# Swapping residues in a nanobody against a Bacillus DUF1433 domain-containing protein

Target sequence: MKEKSDQEKAEEFAEKMKPKIEERLHKKDIHHFIEKITFKKKVVISPMGYVTVDGYINDDAEKFYFSASLIHKSNEIGSMSYSPELSYRFKDWDKYKDEPKIKENYLNSLSKKEREQYLKDIGEKE

Starting nanobody, numbered sequentially like the target: QVQLQESGGGLVQPGGSLRLSCAASGTSISIHNMGWYRQAPGKERELVASIFTNGNTLYAESVEGRFTISRDNVKNTLYLQMNSLKPEDTAMYYCRDEFSGSWGQGTQVTVSS

In silico complex, binder last:
């Protein structure tokens, strides 16, 4: 009989949960920005019983990364965390029509090249 | 030995702001990933924000756009700026050195309705 380490059990659990994480990411992806989801192989087990699975979007681990905290005993995603650049690719600006300066301030914080790419990523023209 | 000491919690009205501090000793926060966590009564401790050694940050969905994690490597202090506070942000807030796994004692944030 093969004995599995806590790390091996966590990796198996994380593998089982990846479809749920992908579903959550695609549900957030209102602009159809996601072309590829990559999960990091190594998972982290917290003392609090979470299994943390990290990943990134579109081959850009530096800009478009996410983390899922998974609850082992209930088979649920406890929480999702996103890098700021990924969060803004999920932003629904139609909900901010009455506060247009929020979007304007974000766009103005970007370089011209970054702003052009951002608008392309969310399906908008400058 | 790593020691982490949180401060800056308190009672605040909804929509208000607080800035939490975490003074570290026995380690340098510039070379470790650091995080802020929170725990409400009867709930599990959850990640709020992380800052990595390269300066990259990560935020829980529940605080996105409202909270900002930062650090001052000279003062060896981690910060959490909390804006637009809501009653659901009420919790004990802890900083953590992700390398050692050490926790601070926590600072209470209460957002009264």
């Amino acid at each position: 009989m093969k004995e599995k380490s806590d790390q091996e059990k966590a990796e198996e659990f994380a593998e089982k949960m990846k479809p749920k994480i992908e579903e959550r990411l695609h549900k957030k992806d209102i602009h159809h920005f996601i072309e590829k989801i990559t999960f990091k192989k190594k998972v982290v087990i917290s003392p609090m019983g979470y299994v943390t699975v990290d990943g990134y979007i579109n081959d850009d681990a530096e800009k478009f990364y996410f983390s899922a905290s998974l609850i082992h005993k209930s088979n649920e995603i406890g929480s999702m965390s996103y890098s700021p650049e990924l969060s803004y690719r999920f932003k629904d600006w139609d909900k901010y029509k009455d506060e247009p300066k929020i979007k304007e301030n974000y766009l103005n914080s970007l370089s011209k090249k970054e702003r052009e790419q951002y608008l392309k990523d969310i399906g908008e023209k400058e | 030995q790593v020691q982490l000491q949180e401060s800056g919690g308190g009672l605040v009205q909804p929509g208000g702001s607080l800035r939490l501090s975490c003074a570290a000793s026995g380690t340098s926060i510039s070379i470790h990933n650091m995080g802020w966590y929170r725990q409400a009564p009867g709930k599990e401790r959850e990640l709020v924000a992380s800052i990595f050694t390269n300066g990259n940050t990560l935020y829980a969905e529940s605080v996105e756009g409202r909270f900002t994690i930062s650090r001052d490597n000279v003062k060896n202090t981690l910060y959490l700026q909390m804006n637009s506070l809501k009653p659901e942000d009420t919790a004990m807030y802890y900083c953590r050195d992700e390398f050692s796994g050490s926790w601070g004692q926590g600072t209470q944030v209460t957002v009264s309705s």

All structures and binding outcomes here are predictions from modelled interfaces, not measurements.

## Step 1: Asn56Arg and Thr57Pro

Problem: In the binder's CDR2, Asn56 rests against target Tyr65, and Thr57 makes a backbone hydrogen bond to it. What happens with arginine and proline?

Solution: The pair is predicted to improve binding and becomes the current lead. Arg56 keeps the Tyr65 contact, pairs with target Glu62 and hydrogen-bonds to the backbone of target Ala61 and Glu62. Pro57 retains its bond and adds contact with target Pro84. Either swap could be responsible.

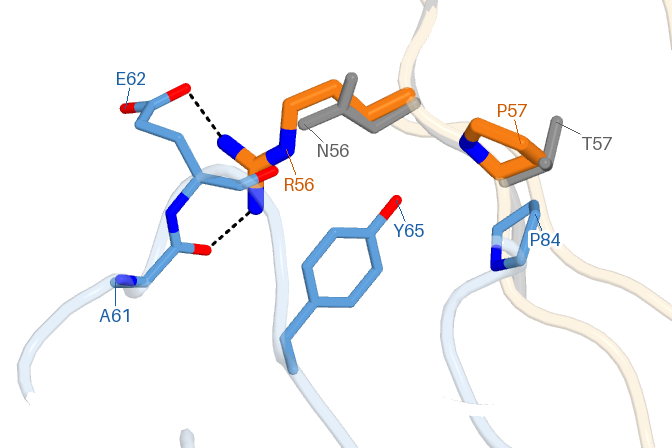
Asn56Arg and Thr57Pro (old side chains gray, new orange) with target Ala61, Glu62, Tyr65 and Pro84 (blue). In every panel, a dashed line is a polar contact in that particular model; some don't hold up in repeat predictions, and the text doesn't count them.

## Step 2: Phe52Thr

Problem: Binder Phe52, also in CDR2, only grazes target Tyr65. How does threonine compare?

Solution: Threonine is predicted to stabilize the complex and is kept. It makes no steady target contact, but binder Glu64 gains a salt bridge to target Lys28, so the benefit may be indirect.

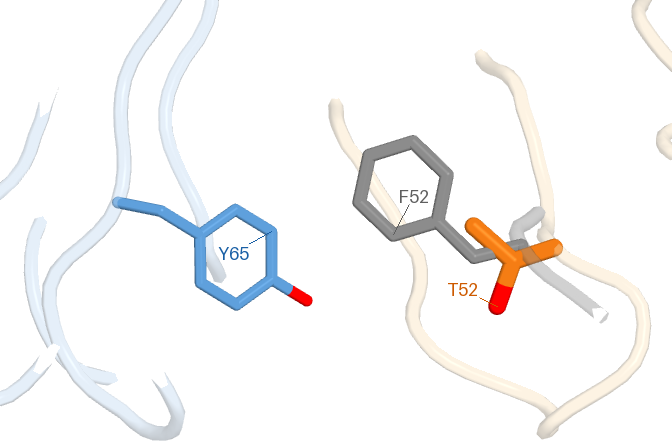
Phe52Thr with target Tyr65.

## Step 3: Pro57Ile and Tyr59Gln

Problem: Binder Pro57 and Tyr59 both touch target Pro84 and make backbone bonds to target Tyr65 and Tyr82, respectively. What do these swaps do?

Solution: Together they are predicted to boost binding, giving a new lead. Those contacts survive, and Gln59's polar side chain adds a possibly helpful hydrogen bond to target Ser87. Binder Glu64 trades its links to target Lys28 and Ser87 for a backbone bond to Lys91.

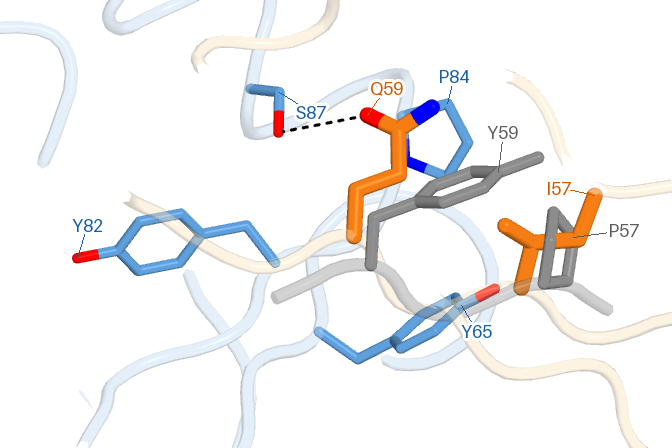
Pro57Ile and Tyr59Gln with target Tyr65, Tyr82, Pro84 and Ser87.

## Step 4: Arg56Asn and Ile57Pro

Problem: Binder Arg56 contacts target Ala61, Glu62 and Tyr65, near the like-charged Lys40, while Ile57 contacts target Tyr65 and Pro84. What if both revert to earlier residues?

Solution: The reversal is predicted to impair binding and is dropped. Pro57 matches isoleucine's contacts, but Asn56 touches only Tyr65, suggesting that arginine's reach matters.

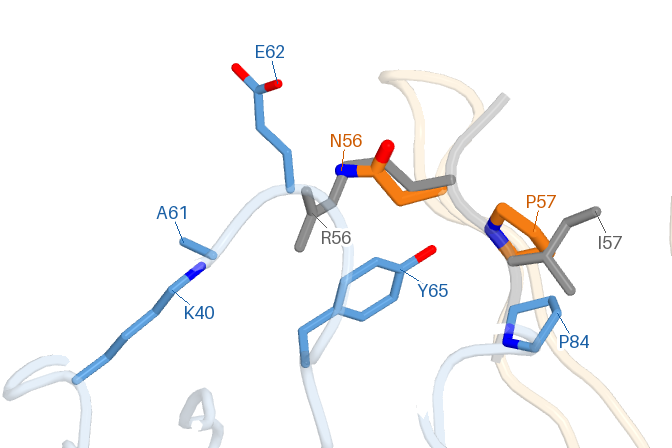
Arg56Asn and Ile57Pro with target Lys40, Ala61, Glu62, Tyr65 and Pro84.

## Step 5: Ile57Phe and Leu58Ser

Problem: Binder Ile57 touches target Pro84, and Leu58 lies across target strand residues Tyr65, Phe66, Ser67, Ser81 and Tyr82. How does this pairing fare?

Solution: It is predicted to destabilize the complex severely, so the lead stays. No reliable pose emerges. Serine probably leaves the strands uncovered, though phenylalanine may contribute.

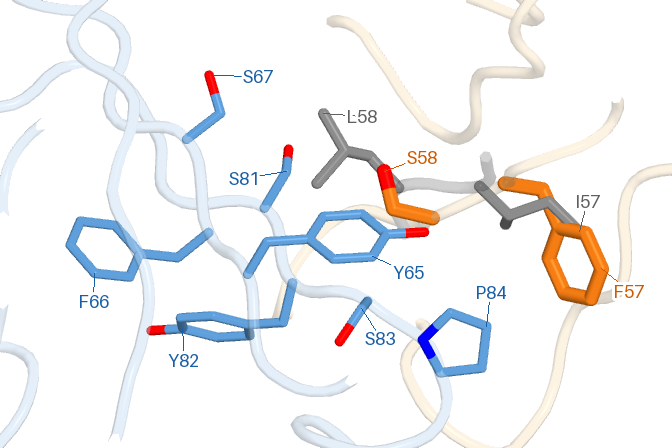
Ile57Phe and Leu58Ser overlaid on the lead's pose, with target Tyr65, Ser81, Tyr82 and Pro84.

## Step 6: Arg56Pro and Gln59Tyr

Problem: Binder Arg56 bonds to target Ala61 and Glu62, and Gln59 to target Tyr82 and Ser87. What follows from proline and tyrosine?

Solution: These swaps are predicted to diminish binding sharply and are discarded. The model cannot place the binder confidently. Earlier leads accommodated Tyr59, making Pro56 the likelier cause.

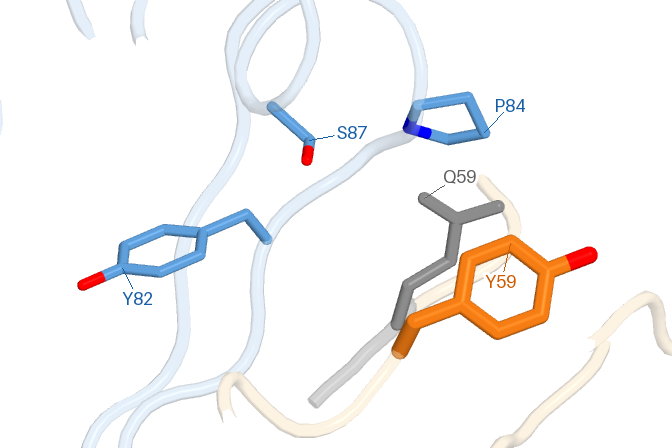
Gln59Tyr with target Tyr82, Pro84 and Ser87.

## Step 7: Thr53Ser

Problem: Binder Thr53, in CDR2, has no steady target contact. Does its methyl group matter?

Solution: Predicted binding is essentially unchanged, and the lead keeps threonine. Serine also stays clear of the target, which probably explains the tie.

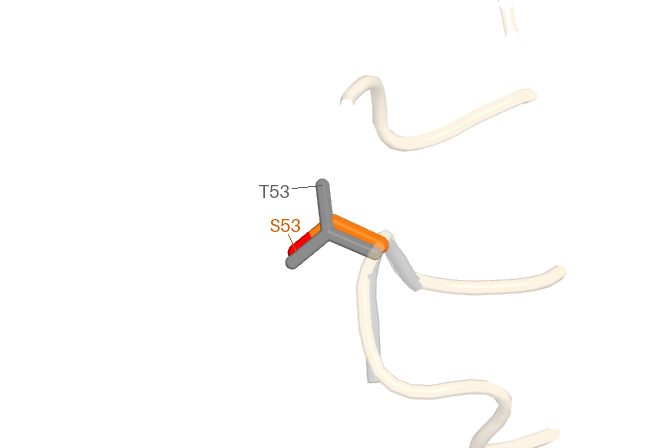
Thr53Ser, with no target residue close enough to draw.

## Step 8: Arg56Leu, Ile57Ala and Gln59Arg

Problem: These binder positions contact target Glu62, Pro84 and Ser87, respectively, among others. What does replacing all three do?

Solution: The trio is predicted to impair binding greatly and is set aside. With no trustworthy pose, the cause is unclear, although leucine cannot supply arginine's side-chain hydrogen bonds.

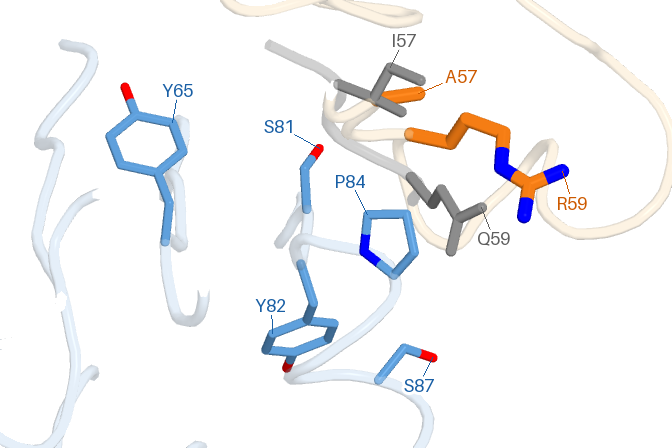
Ile57Ala and Gln59Arg with target Tyr65, Tyr82, Pro84 and Ser87.

## Step 9: Ile57Val and Leu58Trp

Problem: Binder Ile57 meets target Pro84, and Leu58 covers the target strands from Tyr65 across to Tyr82. What if one shrinks and the other grows?

Solution: The combination is predicted to diminish binding, leaving the lead in place. Val57 preserves isoleucine's contacts, while Trp58 loses Tyr82. Its double ring may fit awkwardly.

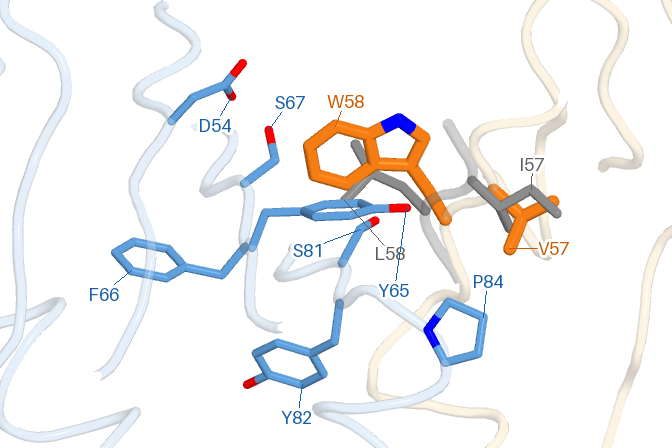
Ile57Val and Leu58Trp with target Tyr65, Ser81, Tyr82 and Pro84.

## Step 10: Arg56Pro, Leu58Val and Gln59Asn

Problem: Binder Arg56 reaches target Glu62, Leu58 covers the strands, and Gln59 reaches target Ser87. How do shorter side chains compare?

Solution: Shortening all three is predicted to destabilize the complex greatly, and none is kept. The pose becomes uncertain, perhaps because several contacts fall out of reach together.

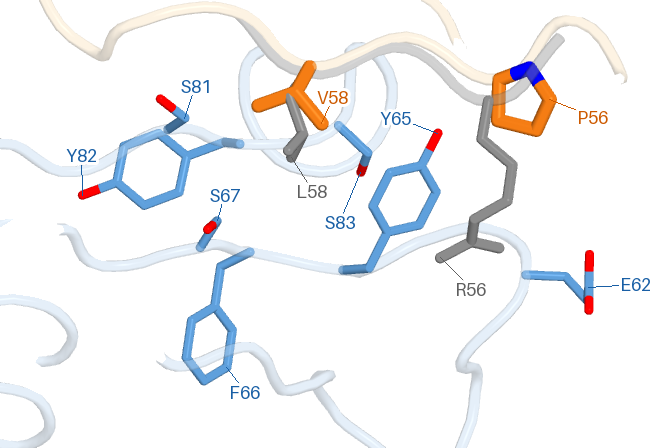
Arg56Pro and Leu58Val overlaid on the lead's pose, with target Glu62, Tyr65 and Tyr82.

## Step 11: Ile57Ser and Leu58Phe

Problem: Binder Ile57 touches target Pro84, and Leu58 spans both target strands. What about serine beside phenylalanine?

Solution: Predicted binding holds about level, and the lead stands. Ser57 loses Pro84 and Phe58 loses target Tyr82, but binder Gly65 gains a backbone bond to target Tyr88. These changes may offset one another.

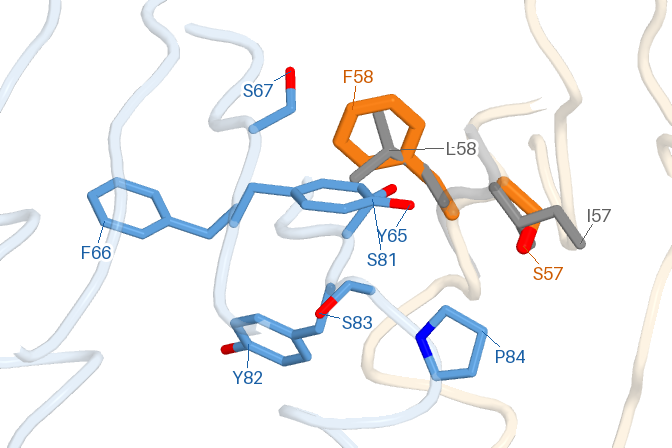
Ile57Ser and Leu58Phe with target Tyr65, Ser81, Tyr82 and Pro84.

## Step 12: Leu58Gly

Problem: Binder Leu58 sits against target Tyr65 and Tyr82 and their neighbours. What happens without a side chain?

Solution: Glycine is predicted to impair binding drastically and is rejected. No dependable pose remains. This lone swap suggests that position 58 needs bulk, though added backbone flexibility could also hurt.

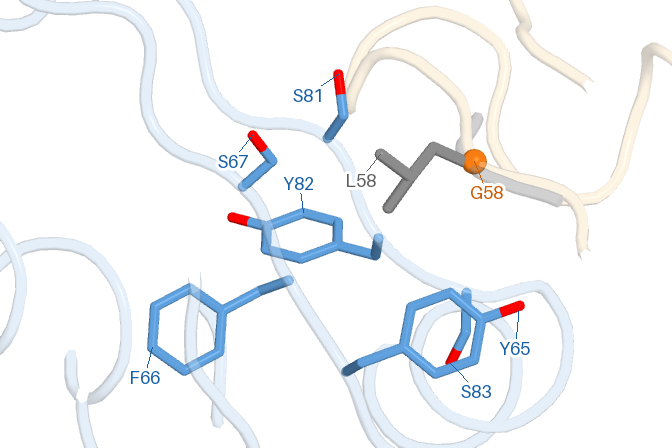
Leu58Gly overlaid on the lead's pose, with target Tyr65, Phe66, Ser67, Ser81 and Tyr82.

## Step 13: Gln59Pro

Problem: Binder Gln59 bonds backbone to backbone with target Tyr82 and also contacts Pro84 and Ser87. How does proline behave here?

Solution: It is predicted to diminish binding steeply, so glutamine stays. The binder has no convincing placement. Proline lacks a backbone NH, which probably disrupts the pairing with Tyr82.

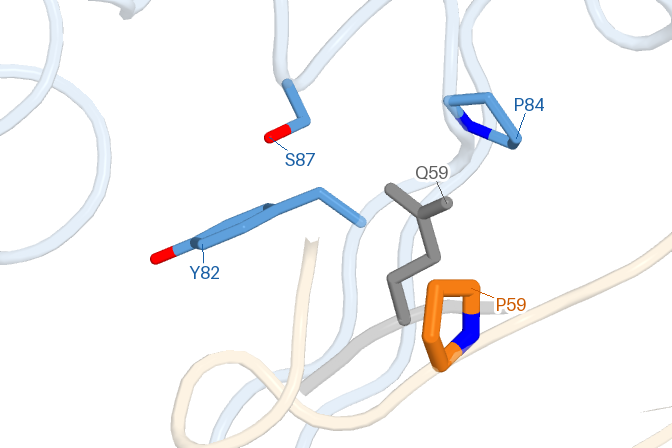
Gln59Pro with target Tyr82, Pro84 and Ser87.

## Step 14: Arg56Ile

Problem: Binder Arg56 contacts target Ala61, Glu62 and Tyr65 but sits near target Lys40's positive charge. What does an uncharged residue do?

Solution: Isoleucine is predicted to destabilize the complex greatly and is not adopted. It touches only Tyr65. Arginine's polar contacts apparently outweigh any repulsion from Lys40.

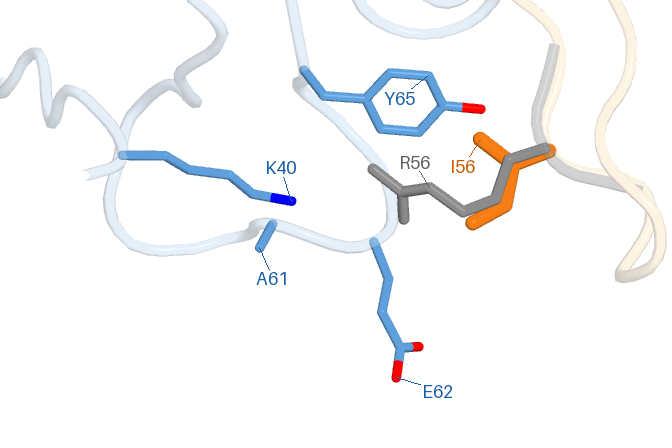
Arg56Ile with target Lys40, Ala61, Glu62 and Tyr65.

## Step 15: Ile57Leu, Leu58Pro and Gln59Tyr

Problem: Binder residues 57 to 59 lie along target Tyr65, Tyr82 and Pro84. What comes of rewriting this stretch?

Solution: The rewrite is predicted to impair binding severely and is abandoned. No credible pose is found. Pro58 may distort the backbone between two hydrogen-bonded neighbours, but its effect is not isolated.

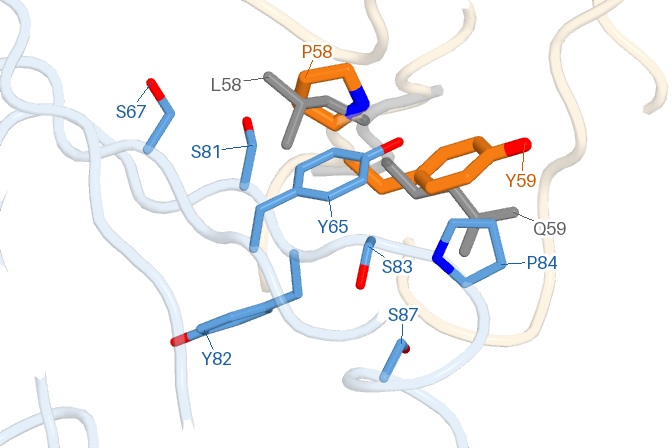
Leu58Pro and Gln59Tyr with target Tyr65, Tyr82, Pro84 and Ser87.

## Step 16: Ile57Tyr and Arg96Leu

Problem: Binder Ile57 contacts target Tyr65 and Pro84, while Arg96 in CDR3 just brushes target Pro47. How do tyrosine and leucine compare?

Solution: They are predicted to diminish binding greatly, and the lead is retained. Tyr57 keeps isoleucine's contacts, Leu96 settles against Pro47, and binder Arg56 loses its salt bridge to target Glu62. The contacts do not readily explain so large a drop.

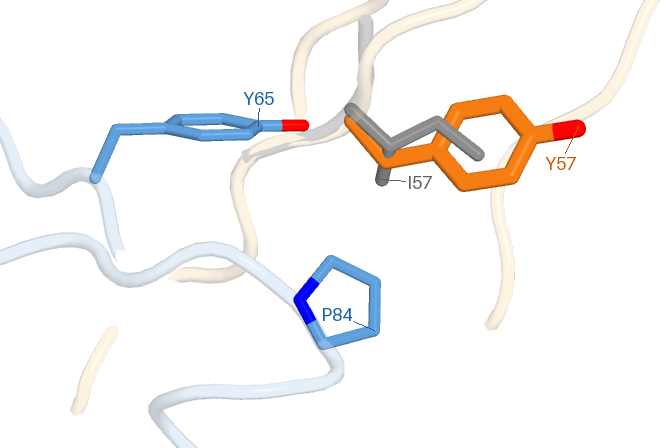
Ile57Tyr with target Tyr65 and Pro84.

## Step 17: Arg56Ser and Ile57Pro

Problem: Binder Arg56 bonds to target Ala61 and Glu62, and Ile57 touches target Pro84. What do serine and proline offer?

Solution: This pair is predicted to destabilize the complex and is not kept. Pro57 preserves isoleucine's contacts, but Ser56 reaches only target Tyr65, again suggesting that a short polar residue cannot replace arginine.

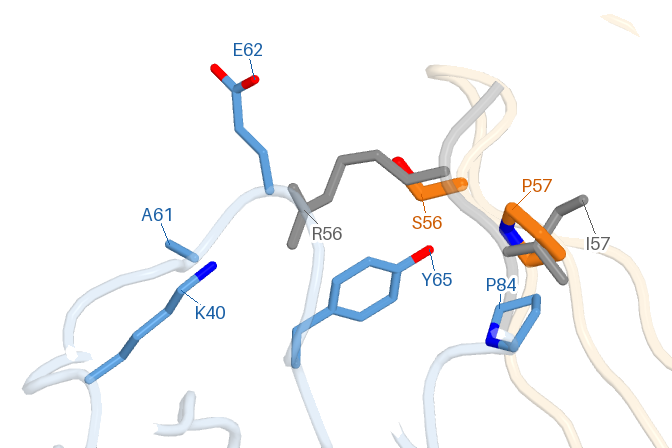
Arg56Ser and Ile57Pro with target Lys40, Ala61, Glu62, Tyr65 and Pro84.

## Step 18: His32Asn, Ile57Lys and Gln59Tyr

Problem: Binder His32 in CDR1 has no steady target contact, Ile57 touches target Pro84, and Gln59 bonds to target Ser87. What do these swaps change?

Solution: Collectively they are predicted to impair binding sharply, so the lead remains. Asn32 stays off the target, Lys57 loses Pro84 and Tyr59 lacks the Ser87 bond. Those losses may contribute, though other designs fared better without one or the other.

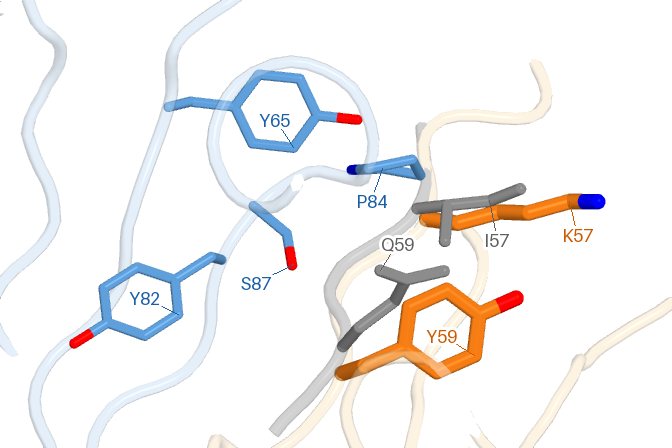
Ile57Lys and Gln59Tyr with target Tyr65, Tyr82, Pro84 and Ser87.

## Step 19: Ile57Pro, Leu58Tyr and Arg96Tyr

Problem: Binder Ile57 touches target Pro84, Leu58 covers the strands, and Arg96 skims target Pro47. What happens with proline and two tyrosines?

Solution: The three are predicted to boost binding and become the current lead. Pro57 and Tyr58 preserve their predecessors' contacts. Binder Tyr96 and Tyr37 now meet target Met48, binder Glu98 touches Pro47, and binder Gly65 bonds to target Tyr88. This broader interface may outweigh Arg56's lost salt bridge, though no single swap can be credited.

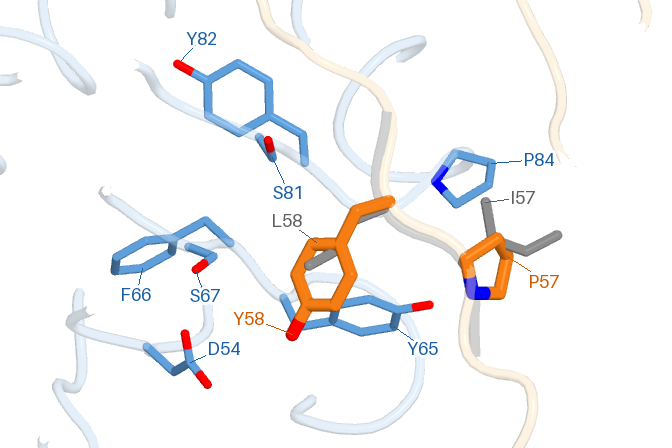
Ile57Pro and Leu58Tyr with target Tyr65, Ser81, Tyr82 and Pro84.

## What this target wants from a binder

The best design carries Phe52Thr, Asn56Arg, Thr57Pro, Leu58Tyr, Tyr59Gln and Arg96Tyr. Its modelled interface is confident, and it is predicted to improve binding greatly over the start.

Final sequence: QVQLQESGGGLVQPGGSLRLSCAASGTSISIHNMGWYRQAPGKERELVASITTNGRPYQAESVEGRFTISRDNVKNTLYLQMNSLKPEDTAMYYCYDEFSGSWGQGTQVTVSS

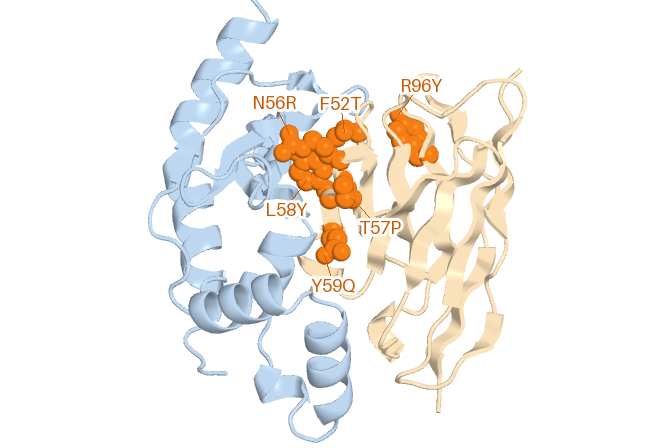
The final complex, with the target pale blue, the binder pale orange and changed side chains as orange spheres.

The predictions favor an interface centred on binder positions 56 to 59. Position 56 prefers arginine, which reaches the backbone of target Ala61 even without the Glu62 salt bridge. Position 57 suits proline or isoleucine against target Pro84. Position 58 wants leucine or a single aromatic ring over the strands, and 59 suits glutamine, bonding to target Tyr82 and Ser87.

Around this core, the predictions favor threonine at 52, the unchanged framework Glu61 and Glu64 facing target Arg24 and Lys95, and binder Tyr37, Tyr96 and Trp103 against target Met48. They argue against short or hydrophobic residues at 56, small residues at 58 and proline at 59.